The target was the sulfur reduction protein DsrE.

Target sequence: MKVVFHIDELEKWSETGKNVKNLIKASPETTIVVSVNGIAITGYLDSANAEFLNLKEVVFHACANAMRANHVSESSLPEQVIVVPAGVLDLVELQSQGYAYIKP

Starting nanobody, numbered sequentially along the chain: EVQLQASGGGLVQPGGSLRLSCAASGITSRIKAMSWYRQAPGKQREVVATIYSNGIISYQDSVEGRFTISRDMAKNTVYLQMNSLKPEDTAVYFCNAIVNAGSRQEYWGQGTQVTVSS

The predicted pose of the binder on its target:
């Protein structure tokens, strides 16, 4: 089973983190990607999200277009975060591979 | 100068197997992900399999259970074992690497043709 969690609102980081942790416990075999765009991109810089971002079971994607729009440099991101060219394209490509889409 | 060298393509009958290799050289920074893509005539390039630096692996639904991606971290080489091949797997296969070296850097190998036909 494969799932992508989409965060495009700053206030959804906490809820998404809880949902992802619950999913890891319920289904440890599930592949989990978190794809972030919009203003939510600045949540990668928020120390409140550090525990979530350090989960080894999760892949984190950052939209390059959102980074430019919000003045987030690649060097400021946590090391594990992977920059993708466009967040919308990332979501389409993941779903075409069979990822379930979840927006908390 | 970064090079991705892909090999192992060829002609095989349906139900056959092939093993693709992609060796990365000239990379001085940590590789975050390595992927296999494919492009069939008249179709868009699509992701087949990805292996992330944290060990997470993702497969396209149409190949899951038949293809296996693996990586030799010491050699910066990624492999794609392709079993139970079907005519719809016919495509040019490309390898890809994502590296952060102060800015996002994405590298592509040359394609290798895989043809599944009787």
């Amino acid at each position: 089973m494969k799932v992508v969690f989409h965060i495009d609102e700053l206030e959804k980081w906490s809820e998404t983190g809880k949902n992802v942790k619950n999913l890891i416990k319920a289904s440890p075999e599930t592949t989990i990607v978190v794809s972030v765009n919009g203003i939510a991109i600045t949540g990668y810089l928020d120390s409140a999200n550090a525990e979530f971002l350090n989960l080894k079971e999760v892949v984190f994607h950052a939209c390059a277009n959102a980074m430019r729009a919000n003045h987030v440099s690649e060097s400021s991101l946590p090391e594990q975060v992977i920059v993708v060219p466009a967040g919308v394209l990332d979501l389409v490509e993941l779903q075409s591979q069979g990822y379930a889409y979840i927006k908390p | 100068e970064v090079q991705l060298q892909a090999s192992g393509g060829g002609l095989v009958q349906p139900g056959g197997s092939l093993r693709l290799s992609c060796a990365a050289s000239g990379i001085t920074s940590r590789i975050k992900a390595m992927s296999w893509y494919r492009q069939a005539p008249g179709k868009q390039r699509e992701v087949v399999a990805t292996i992330y630096s944290n060990g997470i692996i993702s497969y396209q639904d149409s190949v899951e259970g038949r293809f296996t991606i693996s990586r030799d971290m010491a050699k910066n080489t990624v492999y794609l074992q392709m079993n139970s091949l079907k005519p719809e797997d016919t495509a040019v296969y490309f390898c890809n690497a994502i590296v952060n070296a102060g800015s996002r850097q994405e590298y592509w190998g040359q394609g290798t043709q895989v043809t599944v036909s009787s």

All structures and binding outcomes here were computational predictions, and none came from an assay.

The first variant, Tyr52Asn + Ile56Trp, changed the binder's CDR2, where Tyr52 lay against target Val59 and Ile82, and Ile56 against target Glu57, Val58 and Val59. It was predicted to weaken binding greatly, and no reliable placement emerged. A small polar amide may have covered the hydrophobic strand residues poorly, or the bulky indole may have crowded its neighbors.

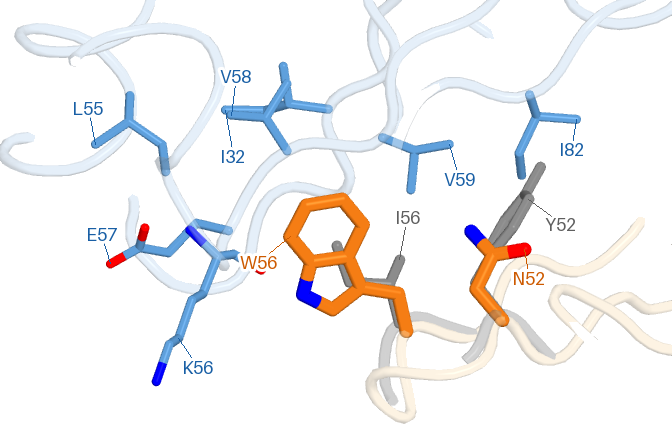
Tyr52Asn + Ile56Trp overlaid on the parent pose near target Val58, Val59 and Ile82, with old side chains gray, new ones orange and target residues blue. Here and below, any dashes link polar atoms that lie close in one sampled model; a bond that most other predictions lack is treated as absent in the text.

Ile98Met + Arg104Thr moved to CDR3. Ile98 touched target Ile82, while Arg104 rested on target Val83 and hydrogen-bonded to Glu74 through its backbone. Predicted binding was sharply reduced, leaving the new contacts uncertain. Threonine kept the backbone but had less reach toward Val83, and flexible methionine may have fitted Ile82 less snugly.

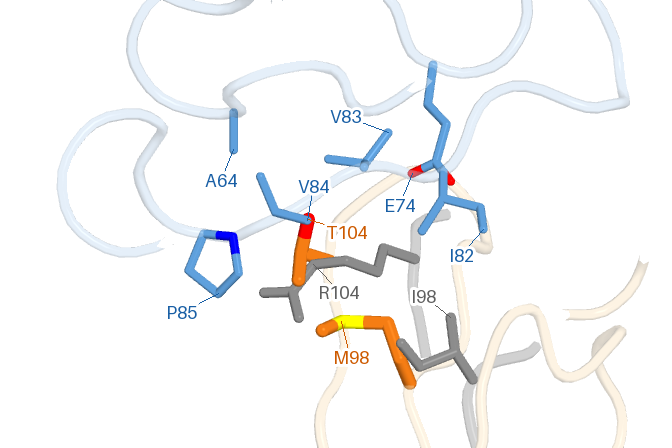
Ile98Met + Arg104Thr beside target Glu74, Ile82 and Val83.

Arg30Gln + Asn54Glu replaced a CDR1 salt bridge to target Glu79 and a CDR2 hydrogen bond to the backbone of target Lys56. The pair was predicted to be very harmful, with no dependable pose. Glutamine could not form a salt bridge, and glutamate, unlike asparagine, could not donate a side-chain hydrogen bond.

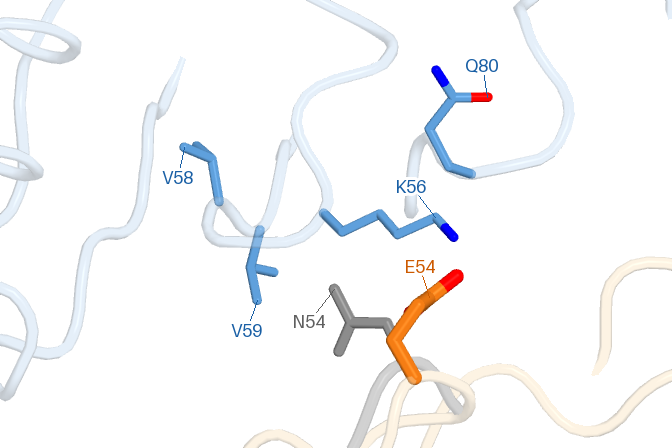
Asn54Glu overlaid on the parent pose near target Lys56 and Val58.

Tyr52Phe + Ile98Val trimmed two binder residues that both touched target Ile82, the tyrosine also covering Val59. These substitutions were predicted to destabilize the complex severely. With no trustworthy structure, it remained unclear why losing only a hydroxyl and a methyl group cost so much.

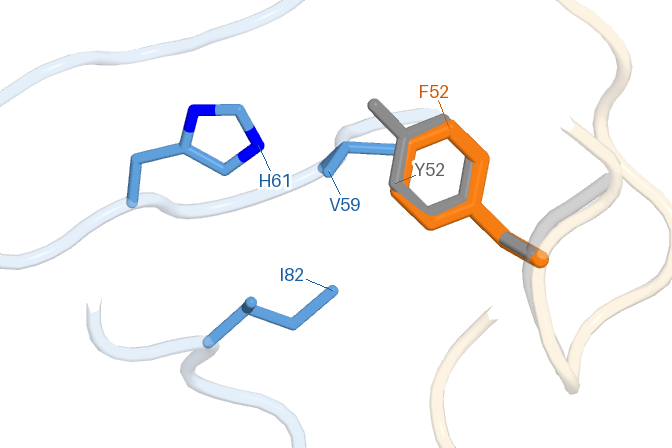
Tyr52Phe overlaid on the parent pose near target Val59, His61 and Ile82.

Tyr52His + Ile56Leu altered the two CDR2 residues that shared target Val59. Predicted binding was heavily reduced, and the binder's position was unresolved. Histidine was smaller and more polar than tyrosine, and leucine branched differently from isoleucine, so either could have loosened the fit.

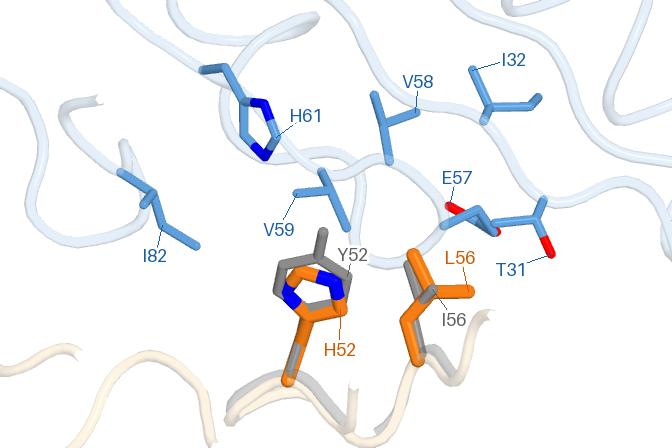
Tyr52His + Ile56Leu overlaid on the parent pose near target Glu57, Val59 and Ile82.

In Arg30Gly + Tyr52Leu, the binder gave up the arginine paired with target Glu79 and the ring over Val59 and Ile82. This was predicted to weaken binding drastically, and no credible complex formed. Leucine may have been a poor stand-in for the flat ring, while glycine could have made CDR1 more mobile.

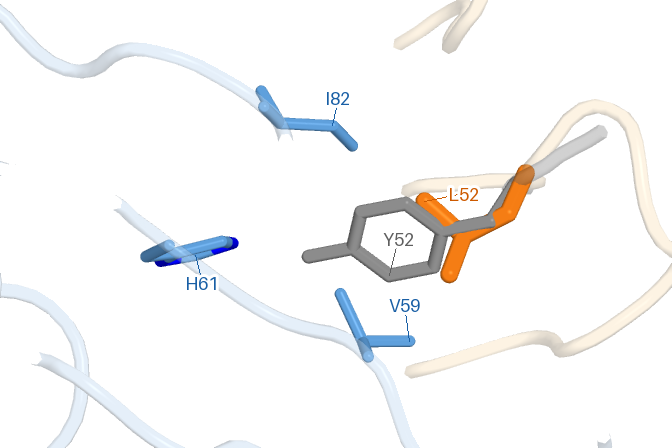
Tyr52Leu overlaid on the parent pose near target Val59 and Ile82.

Tyr52Trp + Asn100Thr enlarged that same ring and replaced the CDR3 asparagine lying against target Glu74. The combination was predicted to be highly harmful, and its contacts could not be assigned. Position 52 may have required tyrosine's particular shape, although the shorter threonine might also have lost touch with Glu74.

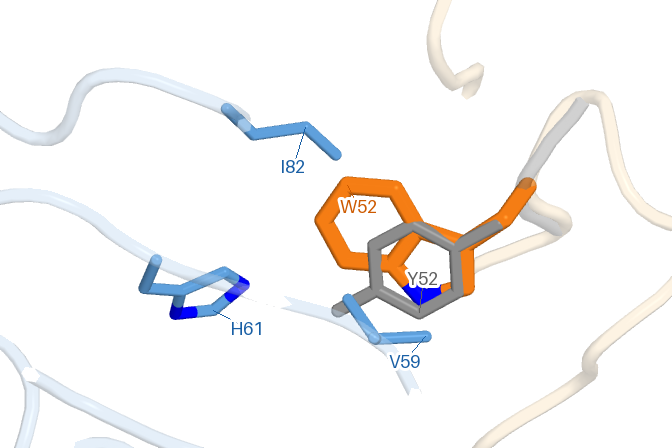
Tyr52Trp overlaid on the parent pose near target Val59, His61 and Ile82.

Ser103Thr + Arg104Tyr changed a CDR3 serine that only grazed target Glu74 and the arginine that contacted Glu74 and Val83. It was predicted to destabilize the complex greatly, with no settled binding mode. As with threonine at 104, removing a positive charge near the acidic Glu74 may have contributed.

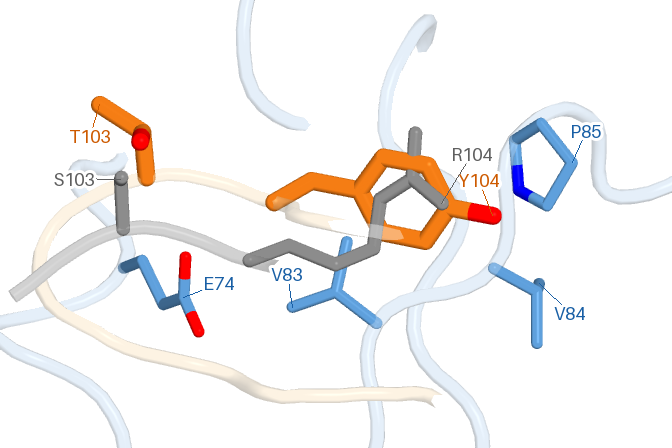
Ser103Thr + Arg104Tyr beside target Glu74, Val83 and Pro85.

Ile98Asn + Asn100Leu swapped the polarity of the binder residues touching target Ile82 and Glu74, respectively. Predicted binding was much reduced, and the pose was doubtful. Both were plausible mismatches, putting an amide against a hydrocarbon and a hydrocarbon against a carboxylate.

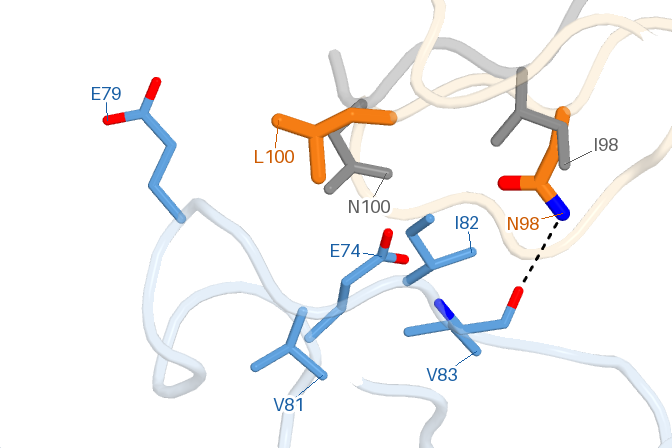
Ile98Asn + Asn100Leu beside target Glu74 and Ile82.

Arg30Leu + Ser58Asp replaced the binder's salt-bridge partner for target Glu79 and the CDR2 serine hydrogen-bonded to target Tyr99. The variant was predicted to weaken binding severely and could not be placed reliably. Leucine offered Glu79 no charge, and aspartate may have been costly to bury near the binder's own acidic Asp61 and Glu64.

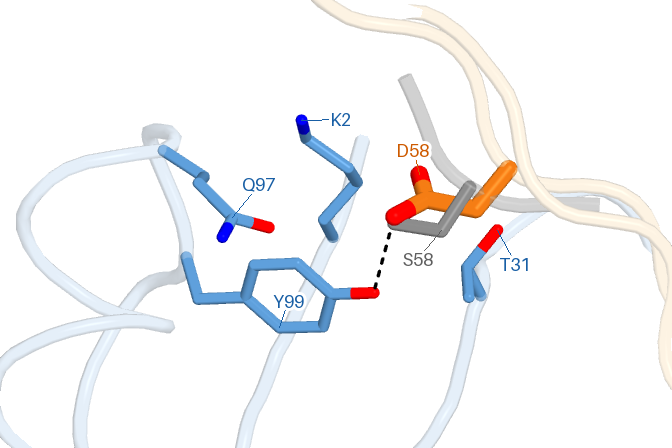
Ser58Asp beside target Lys2, Gln97 and Tyr99.

Lys32Tyr + Ala33Met lay in CDR1. Lys32 hydrogen-bonded to the backbone of target Glu79 and Val81 and leaned on Ile82, which Ala33 just brushed. The change was predicted to be strongly harmful, with no convincing arrangement of the chains. Tyrosine probably could not reproduce lysine's multiple hydrogen bonds, and methionine may have lacked room. The starting design was still the parent sequence.

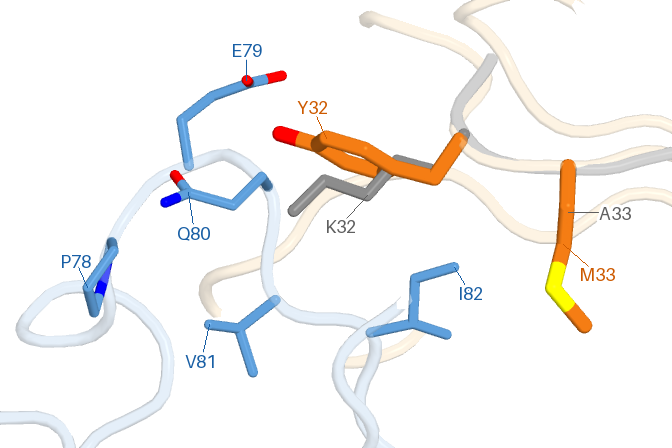
Lys32Tyr + Ala33Met overlaid on the parent pose near target Glu79, Val81 and Ile82.

Ile98Phe + Gln105Phe put aromatic rings in CDR3, where Ile98 touched target Ile82 and Gln105 had no consistent partner. Predicted binding was improved, and this variant became the parent sequence. Phe98 stayed on Ile82, while Phe105 reached target Ala64, Val83 and Pro85. The backbone of binder Gly102 gained a hydrogen bond to Glu74, and Arg30 lost its salt bridge. Covering more hydrophobic surface probably helped, though neither substitution was tested alone.

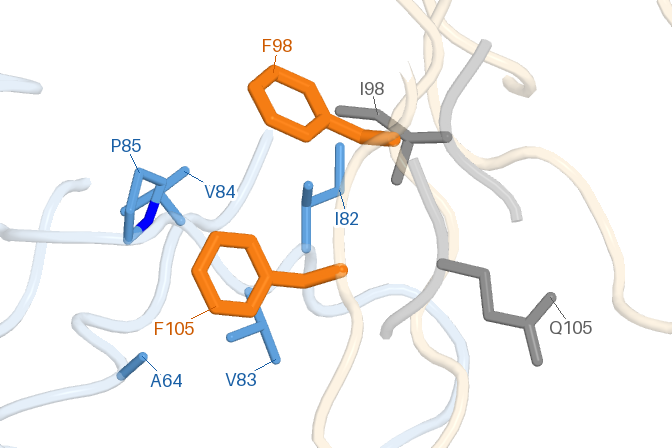
Ile98Phe + Gln105Phe beside target Ala64, Ile82, Val83 and Pro85.

Ser103Gly + Phe105Leu changed a serine now lacking any regular contact and the ring on target Ala64, Val83 and Pro85. It was predicted to stabilize the complex further, and both substitutions were carried forward. Leu105 kept Val83 and Pro85, and Gly103 skimmed Glu74. Binder Phe98 gained Pro85, Arg30 recovered its salt bridge, and Lys32 bonded to the Val81 backbone, while Asn100 lost a hydrogen bond to Val81 and Gly102 lost its bond to Glu74. A smaller hydrophobic side chain and a flexible glycine may have let the loop settle more comfortably.

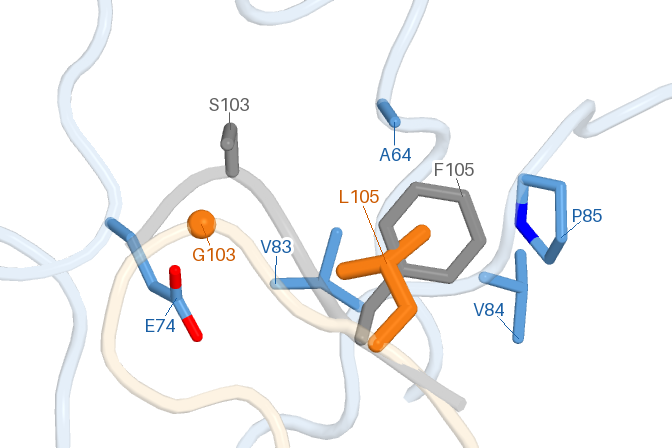
Ser103Gly + Phe105Leu beside target Glu74, Val83 and Pro85.

Tyr52Arg + Phe98Leu removed the binder's ring on target Val59 and Ile82, along with the ring now spanning Ile82, Val84 and Pro85. Against the new parent sequence, it was predicted to be very harmful and gave no reliable pose. Arginine brought charge to a nonpolar patch, and leucine probably covered less of the strand than phenylalanine.

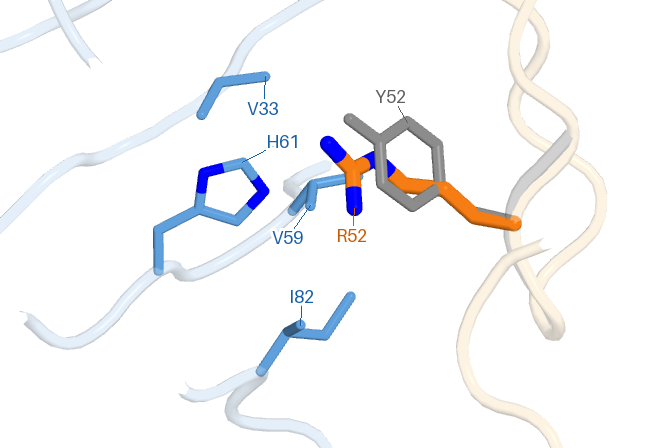
Tyr52Arg overlaid on the parent pose near target Val59, His61 and Ile82.

Asn100Tyr + Leu105Asn replaced an asparagine that now touched target Val83 and hydrogen-bonded to its backbone, and the leucine on Val83 and Pro85. Predicted binding was steeply reduced, with the interface left undefined. Asparagine at 105 likely gave up hydrophobic contact, and a rigid tyrosine may have suited the polar groups around position 100 poorly.

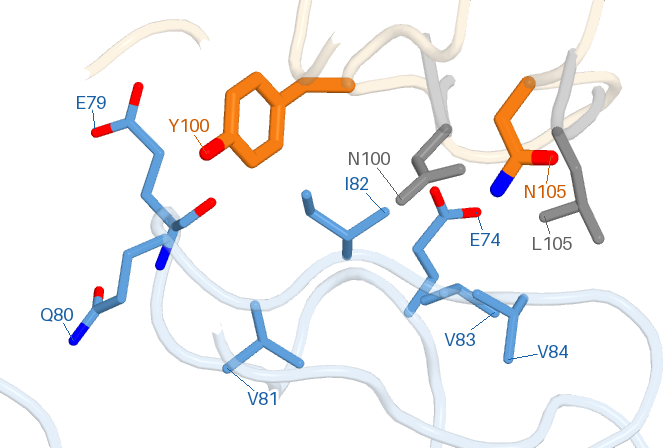
Asn100Tyr + Leu105Asn overlaid on the parent pose near target Glu74, Val81 and Val83.

Asn100Arg + Ala101Gly changed the same asparagine on target Val83 and an alanine in marginal contact with Glu74. The pair was predicted to strengthen binding and was kept. Arg100 lay against target Glu74, formed a salt bridge with it, and hydrogen-bonded to the backbone of Glu74, Pro78, Glu79 and Val81. The Gly101 backbone also bonded to Glu74. Binder Lys32 traded its hydrogen bonds to the target backbone for a salt bridge with Glu79, which Arg30 lost. A long, positive hydrogen-bond donor probably suited this acidic, carbonyl-lined site, perhaps aided by glycine's flexibility.

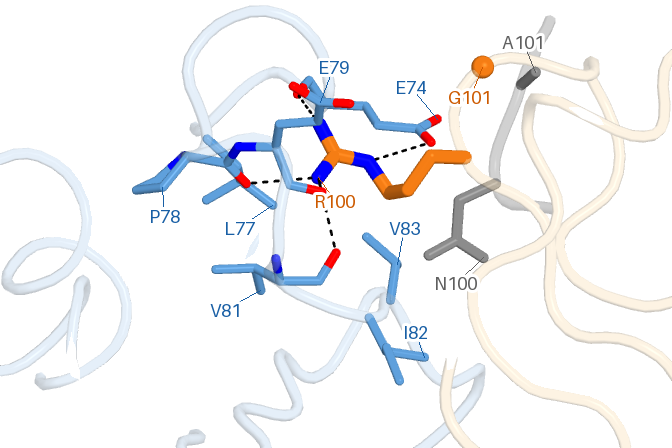
Asn100Arg + Ala101Gly beside target Glu74, Pro78, Glu79 and Val81.

The best design overall carried Ile98Phe + Asn100Arg + Ala101Gly + Ser103Gly + Gln105Leu, all in CDR3. Its predicted binding was greatly improved over the start, and its interface was modelled with confidence.

Final sequence: EVQLQASGGGLVQPGGSLRLSCAASGITSRIKAMSWYRQAPGKQREVVATIYSNGIISYQDSVEGRFTISRDMAKNTVYLQMNSLKPEDTAVYFCNAFVRGGGRLEYWGQGTQVTVSS

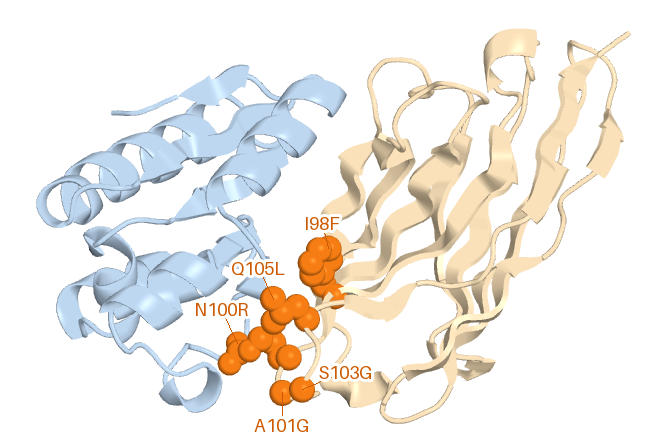
The final complex, with the target pale blue, the binder pale orange and side chains differing from the start as orange spheres.

The predictions favored hydrophobic cover for target Val59 and the stretch from Ile82 to Pro85, supplied by binder Tyr52, Ile56, Phe98 and Leu105. They also favored positive side chains by the acidic helix and loop, with Arg100 at target Glu74 and Lys32 at Glu79, alongside glycines at binder positions 101 and 103. Other contacts persisted throughout: binder Asn54 and Ser58 hydrogen-bonded to the target's Lys56 backbone and Tyr99, respectively, Asp61 and Glu64 paired with target Lys2, and Val47 rested on target Gln97.

The predictions argued against replacing Tyr52, even conservatively, against small or polar residues at 98, against polar ones at 105, and against threonine, leucine or tyrosine at 100. Variants that changed Arg30, Lys32, Asn54, Ile56, Ser58 or Arg104 also fared poorly, although Arg30 and Arg104 made no steady contact in the final complex. Because every variant carried two substitutions, these preferences for individual positions remained inferences.